# Substitutions in a minibinder against a RidA family protein

The target was a protein of the RidA family.

Target sequence: MSRITIITDGAPQPVGPYSQGIKAENLVFVSGQIALDPETGKLIDGDIKEQTQRALKNVESVLTAGNSSLDGAVKVTVYLSDIADFPIVNDVFGEFFSKQPPAREAVQVAGLPKGAKIEISAIGLARS

The site considered here comprised strand residues I4 to T8 and K23, helical residues T64 to G66, and loop residues S2, R3, D9, N67 and S128. The binder was a 63-residue miniprotein.

Starting design: DEEEEIERALAFASKEFGPDAKYEMLSVEEKDDEKSFLIKIIRPDGSFTIVLIPEDPVEEFFR

Predicted starting complex, target first:
């Protein structure tokens, strides 16, 4: 069994030894996304709502590049620097996942890269 | 031959990534006796993705 590396300019370029996404069989694995602007590579200067939207758009770009979509997402993991932000994150998720929401977990962590407020990783099902 | 190899890799990519895009071989790469295909996928809206596909799943697809 082999795996396919996904490379897209619709999401931030990797800054280390990892891939934006990997397609293995019909599953697309998306690296953890923080709210980096895909053109500049810099964290946006935004609140939790704005950072959640940007992170989800980055996740969506990688899923789409792998022939998946947000509707195809089956697992999402949310890392928060402050769990008190969860209700706002949950509202933004309602805007992005309207049909069959993915399995999800959310946890507070000690810190995130670049001082981000949120990091999101995902696994999606590619269209056959 | 070379042309047939390219056609098979592009056909496999079309199956994996969808028929409504254009597929362009950028290079055929070989490392440690393993061949891989660097393929550009151009969608109808003009956006593109690059994928690196190993030879093994292409061969399995055509067995």
């Amino acid at each position: 069994m082999s795996r396919i590396t996904i490379i897209t300019d619709g999401a931030p370029q990797p800054v280390g030894p990892y891939s934006q996404g990997i397609k293995a069989e019909n599953l697309v694995f998306v690296s953890g996304q923080i709210a980096l602007d895909p053109e500049t590579g810099k964290l946006i200067d935004g609140d939790i709502k704005e950072q959640t939207q940007r992170a989800l758009k980055n996740v969506e770009s990688v899923l789409t590049a792998g022939n998946s979509s947000l509707d195809g997402a089956v697992k999402v993991t949310v890392y928060l620097s402050d769990i008190a932000d969860f209700p706002i994150v949950n509202d933004v998720f309602g805007e992005f996942f309207s049909k069959q929401p993915p399995a999800r977990e959310a946890v507070q962590v000690a810190g995130l890269p670049k001082g981000a407020k949120i990091e999101i990783s995902a696994i999606g099902l590619a269209r056959s | 031959d070379e042309e047939e190899e390219i056609e098979r890799a592009l056909a496999f990519a079309s199956k994996e990534f969808g028929p409504d895009a254009k597929y362009e071989m950028l290079s055929v790469e070989e490392k440690d006796d393993e061949k891989s295909f660097l393929i550009k996928i151009i969608r109808p809206d003009g956006s593109f993705t690059i994928v690196l596909i190993p030879e093994d799943p292409v061969e399995e697809f055509f067995r």

All structures and changes in binding were predicted by computer, with no laboratory measurement. Each trial was compared with the working design, the best obtained up to that point. Residues belong to the binder unless assigned to the target.

## Trial 1: E16W, V51H and L52N

E16W lay in helix 1, and V51H and L52N in strand 3. The old residues had no assignable contacts, because the starting design could not be placed reliably on the target. The variant came out behind in the prediction and was discarded. Its placement was also uncertain, leaving no structural explanation.

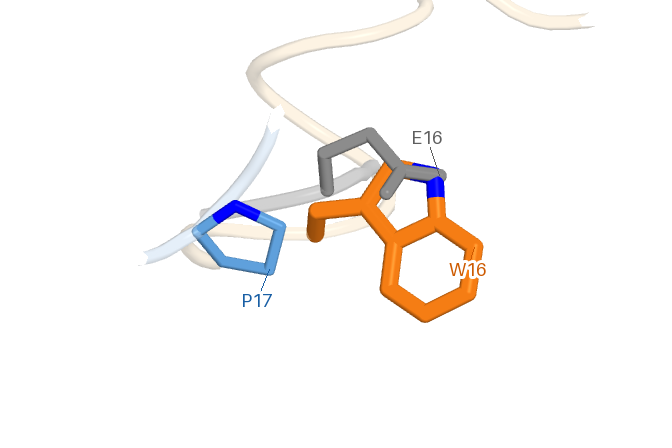
E16W near target P17, with the old binder laid onto the new pose; in close-ups the old side chain is gray, the new one orange and target residues blue. Only one of the repeated predictions is pictured each time, with dashes for its possible hydrogen bonds; some don't hold up in repeat predictions, and the text doesn't count them.

## Trial 2: R43N

R43N shortened and neutralized a strand 2 residue with no established partner. Predicted binding was essentially unchanged, and arginine was kept. The binder still had no dependable position on the target.

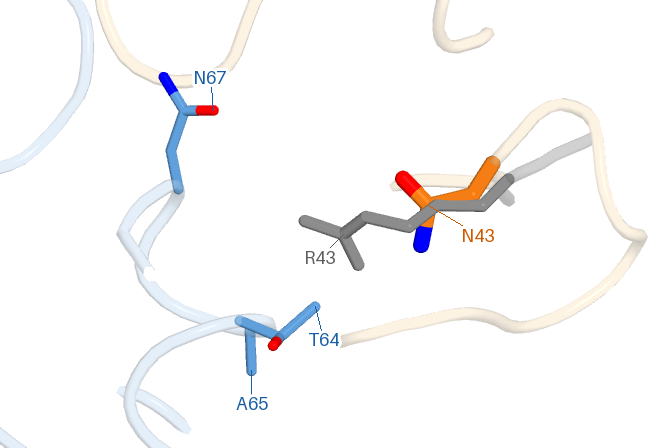
R43N with target T64, A65 and N67.

## Trial 3: F17D

F17D put a carboxylate in place of a helix 1 aromatic ring whose contacts were undefined. The design fell behind in the prediction and was dropped. With neither complex reliably modelled, no particular interaction could be blamed.

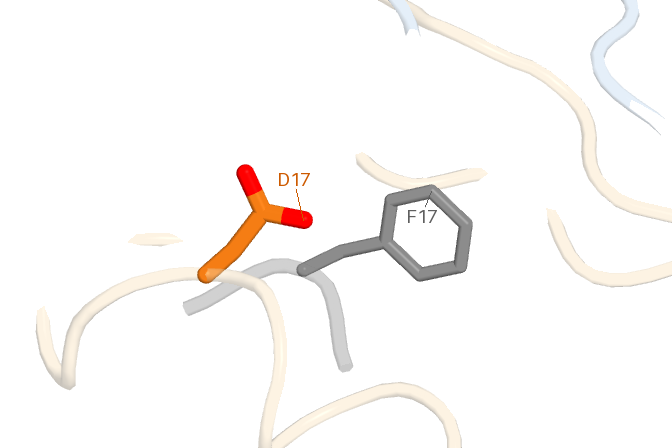
F17D, with the old binder laid onto the new pose and no target residue close enough to draw.

## Trial 4: L52I

L52I moved the side-chain branch closer to the backbone at a strand 3 position with no settled contacts. The modelled interface improved greatly, and this became the working design. The binder now had a defined pose, in which I52 packed against target T5 and the two backbones were hydrogen-bonded. Beta-branched residues favor extended conformations, so isoleucine may have helped strand 3 pair with the target's strand.

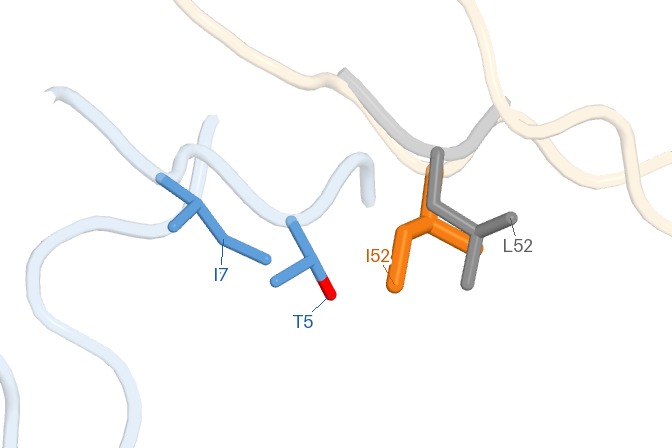
L52I with target T5 and I7.

## Trial 5: F17L, I50M and I52V

F17L replaced a ring resting on target I4, K23 and G66. I50M and I52V altered residues whose backbones paired with target I7 and T5, respectively, with I52 also packing on T5. Predicted binding was much weaker, and the variant was rejected. It no longer docked reliably. Reduced bulk at 17 and 52 or lost beta-branching at 50 could each have contributed.

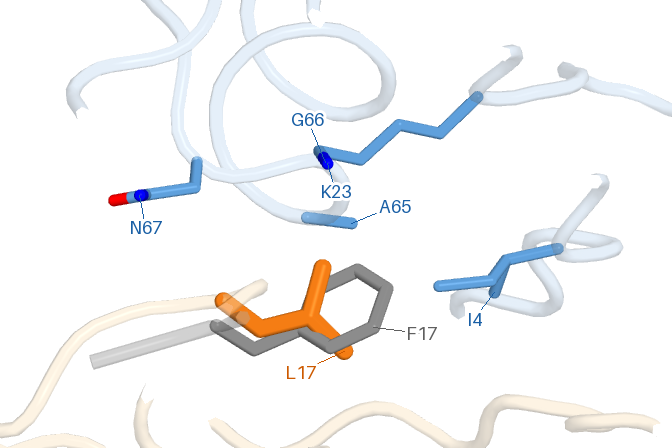
F17L with target I4, K23, A65, G66 and N67.

## Trial 6: E16Y and R43V

E16Y replaced a glutamate that packed against target K23, formed a salt bridge with it, and hydrogen-bonded through its backbone to target K23 and N67. R43V replaced an arginine that only grazed target T64 and A65. The modelled interface deteriorated sharply, so neither was kept. No clear pose remained. Losing the polar partner of target K23 was a plausible cause, although the substitutions were not tested separately.

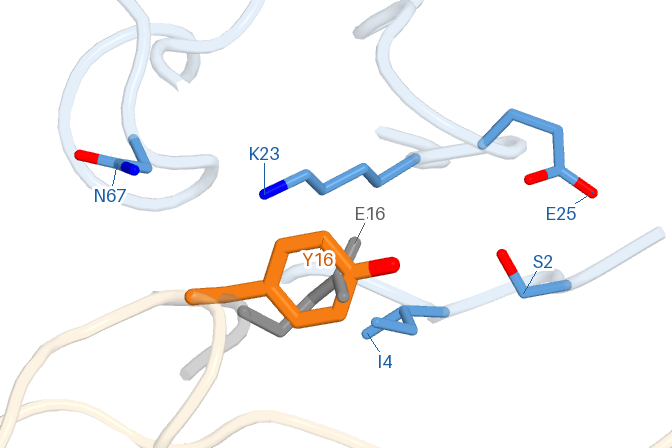
E16Y with target S2, I4, K23, E25 and N67.

## Trial 7: P54W

P54W enlarged the strand 3 residue lying against target R3. The variant came out far behind in the prediction and was set aside. Its position on the target became uncertain, perhaps because proline's compact, rigid ring had shaped this end of the strand.

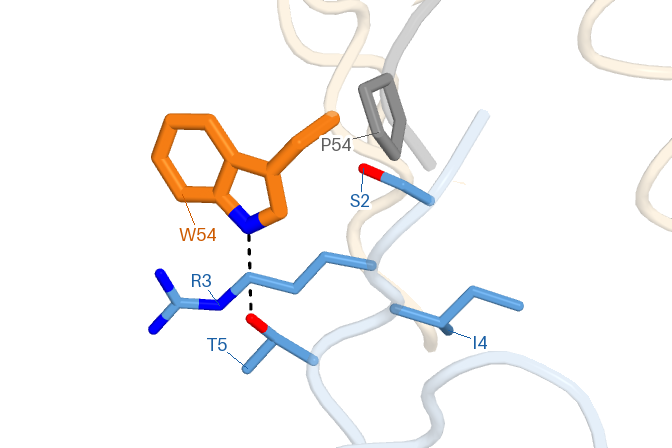
P54W with target S2, R3, I4 and T5.

## Trial 8: E4L and F48K

E4L changed a helix 1 residue with no persistent target contact. F48K changed a strand 3 residue that packed on target D9 and hydrogen-bonded to it through the backbone. Predicted binding was much stronger, and both were carried forward.

K48 gave up the packing but kept the backbone bonds and added one to target T8, while R43 came to rest against target A65. L4 made no steady contact. Lysine may have suited the acidic target D9 better, although no salt bridge appeared. Leucine might also have stabilized helix 1, so the credit remained shared.

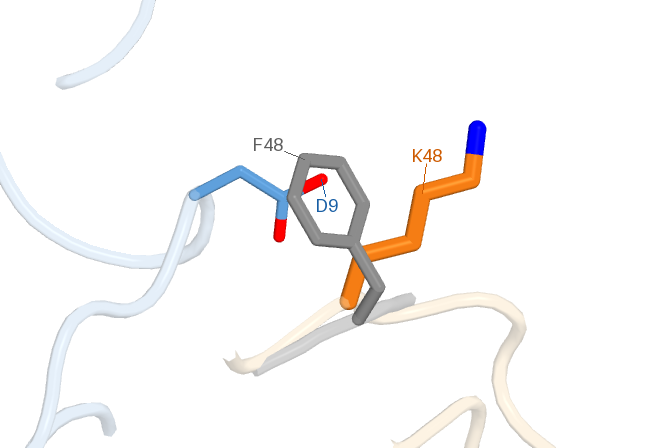
F48K with target D9.

## Trial 9: E5Q and I52N

E5Q altered a helix 1 residue without a regular target partner, and I52N replaced the isoleucine packed on target T5. The modelled interface deteriorated, and the working design stood. N52 preserved the backbone pairing but not the packing, while F17 and V51 gained contact with target I6. Asparagine's polarity and low strand propensity offered a likely explanation, though E5Q could not be excluded.

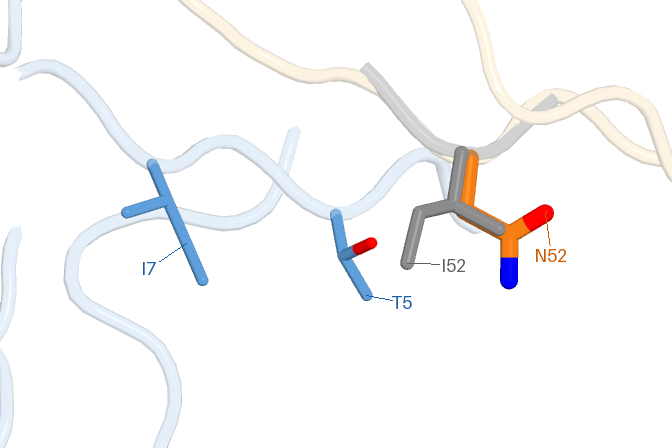
I52N with target T5 and I7.

## Trial 10: I50F and P54I

I50F and P54I both lay in strand 3, where I50 paired with the backbone of target I7 and P54 packed on target R3. Predicted binding was far weaker, and both were discarded.

F50 and I52 now packed on target I7, F12 reached target S2, and I54 traded packing for a backbone bond to target R3. However, K48 lost its bond to target T8 and its backbone pairing with target D9, and R43 stopped packing on target A65. The new contacts apparently did not compensate for loosening that end of the interface.

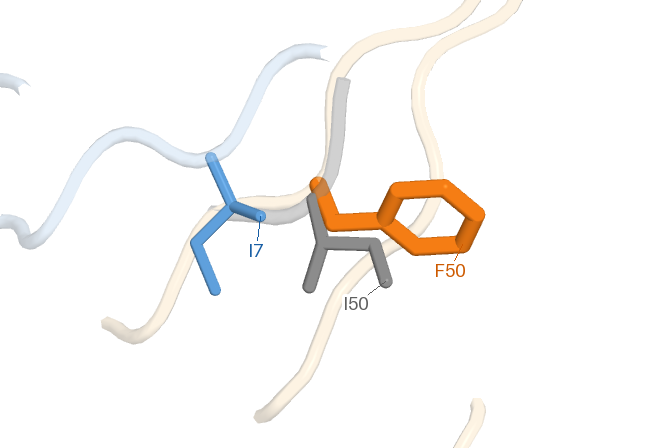
I50F with target I7.

## Trial 11: F17P

F17P removed the helix 1 ring that covered target I4, K23 and G66. The design fell far behind in the prediction and was not retained. It had no trustworthy pose. Proline lacks both the ring's reach and a backbone NH, so it probably sacrificed packing and may have distorted the helix.

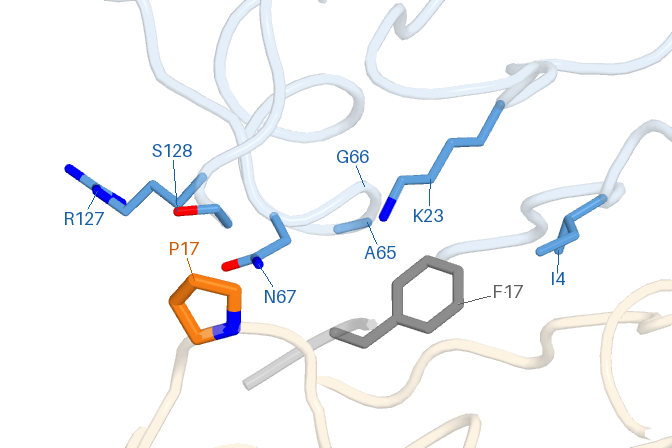
F17P, with the variant laid onto the earlier design's pose, among target I4, K23, A65, G66, N67, R127 and S128.

## Trial 12: P19A

P19A changed a loop residue that made no lasting contact with the target. The prediction barely moved, and proline stayed. Alanine likewise found no partner, consistent with a position outside the interface.

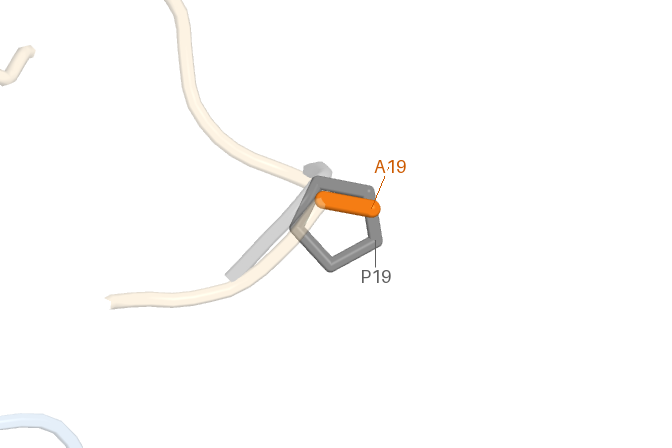
P19A, with no target residue close enough to draw.

## Trial 13: E16L, I50V and I52F

E16L removed the carboxylate facing target K23, while I50V and I52F changed the residues paired with target I7 and T5. The modelled interface deteriorated markedly, and the variant was dropped.

Backbone bonds survived at all three positions, and R43 gained a bond to the backbone of target T64. Yet the salt bridge was gone, as was the packing of position 16 on target K23, 52 on target T5 and 54 on target R3. This suggested that backbone bonding alone was insufficient, without singling out a substitution.

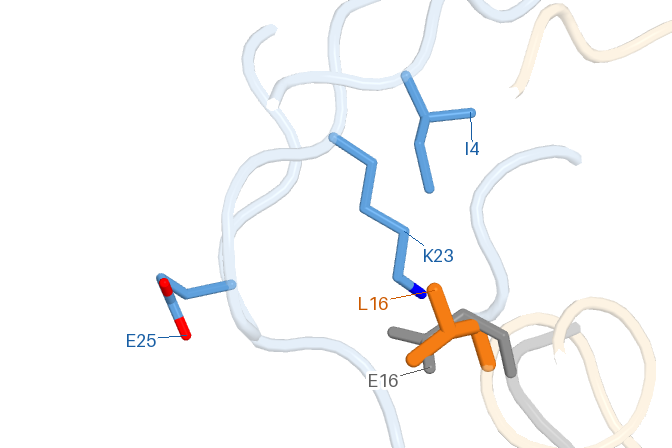
E16L with target I4, K23 and E25.

## Trial 14: E16Q, L38I and P57L

E16Q neutralized the salt-bridge partner of target K23. L38I changed a strand 2 residue with no steady target contact, and P57L changed a helix 2 residue touching target S2. The variant came out ahead in the prediction and became the working design.

Q16 hydrogen-bonded to target K23 through its side chain and retained its backbone bonds, so a charge appeared unnecessary there. L57 reached target I4 as well as S2, F17 added target I6, and I38 remained uninvolved. Broader hydrophobic coverage may have helped, but no substitution was isolated.

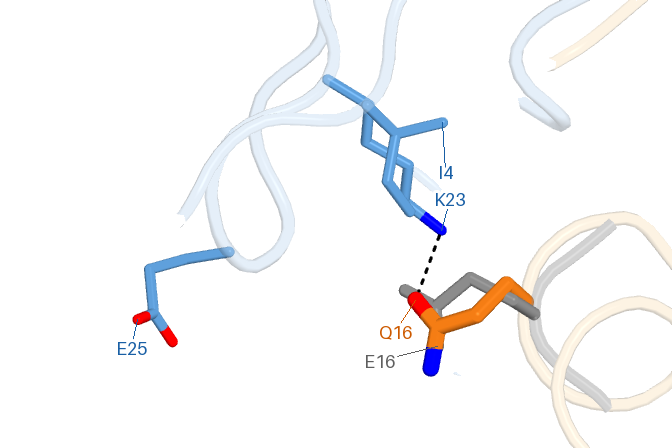
E16Q with target I4, K23 and E25.

## Trial 15: F17Y

F17Y added a hydroxyl to the ring packed on target I4, I6, K23 and G66. Predicted binding was much weaker, and phenylalanine was kept. Y17 touched only target G66 and N67. Although I50 gained packing on target I7, Q16 lost its backbone bond to target K23, and R43 lost a bond to the backbone of target A65. The hydroxyl probably fitted poorly in this largely nonpolar spot and displaced the ring.

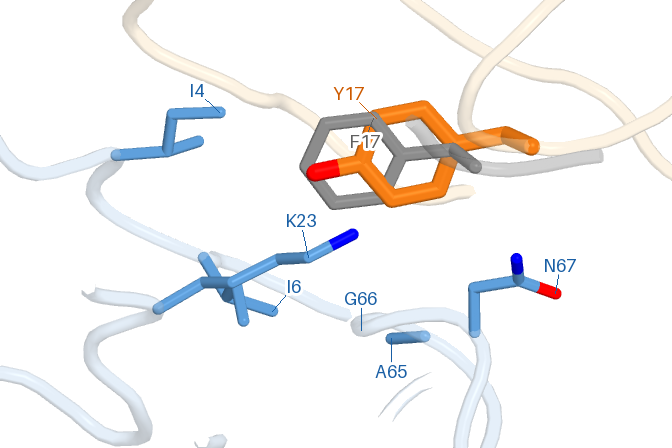
F17Y with target I4, I6, K23, A65, G66 and N67.

## Trial 16: I50L and I53V

I50L and I53V altered strand 3, where I50 paired with the backbone of target I7 and I53 packed on target I4. The variant was about level in the prediction and was not adopted. L50 kept the pairing, whereas the shorter V53 only brushed target I4. Together, these conservative changes seemed tolerated.

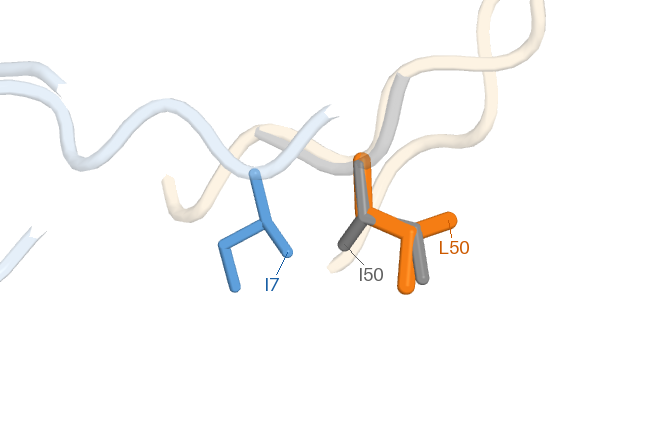
I50L with target I7.

## The resulting design

The best design came from trial 14 and carried E4L, E16Q, L38I, F48K, L52I and P57L. Its interface was modelled with confidence, and its predicted binding was far stronger than that of the starting design.

Final design: DEELEIERALAFASKQFGPDAKYEMLSVEEKDDEKSFIIKIIRPDGSKTIVIIPEDLVEEFFR

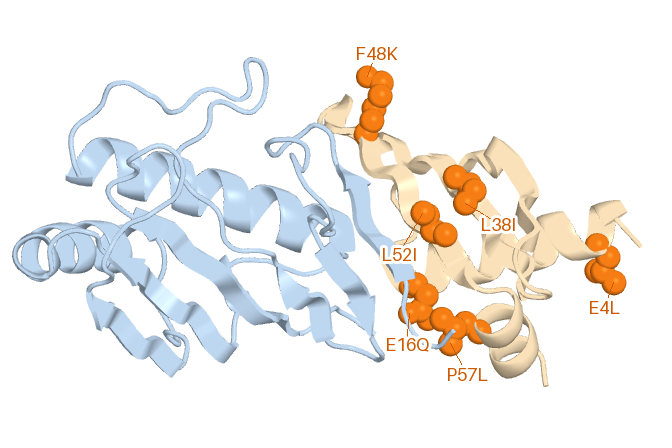
The whole final complex, with the target pale blue, the binder pale orange and side chains that differ from the start as orange spheres.

## What the predictions favored

The predictions favored a binder strand running along the target's N-terminal strand, with the backbones of K48, I50 and I52 bonded to target D9, I7 and T5. Isoleucine was preferred at 52 and compact proline at 54, against target R3. Position 50 tolerated leucine, and lysine at 48 was part of a large gain.

Nonpolar side chains covered target I4, namely F12, F17, V51, I53 and L57, while R43 and T49 rested on target A65. Position 17 favored phenylalanine, with even tyrosine faring much worse. Position 16 favored a polar partner for target K23, either glutamine or glutamate.

The predictions argued against replacing F17 or putting tryptophan at 54. They also disfavored aromatic or aliphatic residues at 16, phenylalanine or methionine at 50, isoleucine at 54, and asparagine, valine or phenylalanine at 52, although these were tested only in combinations.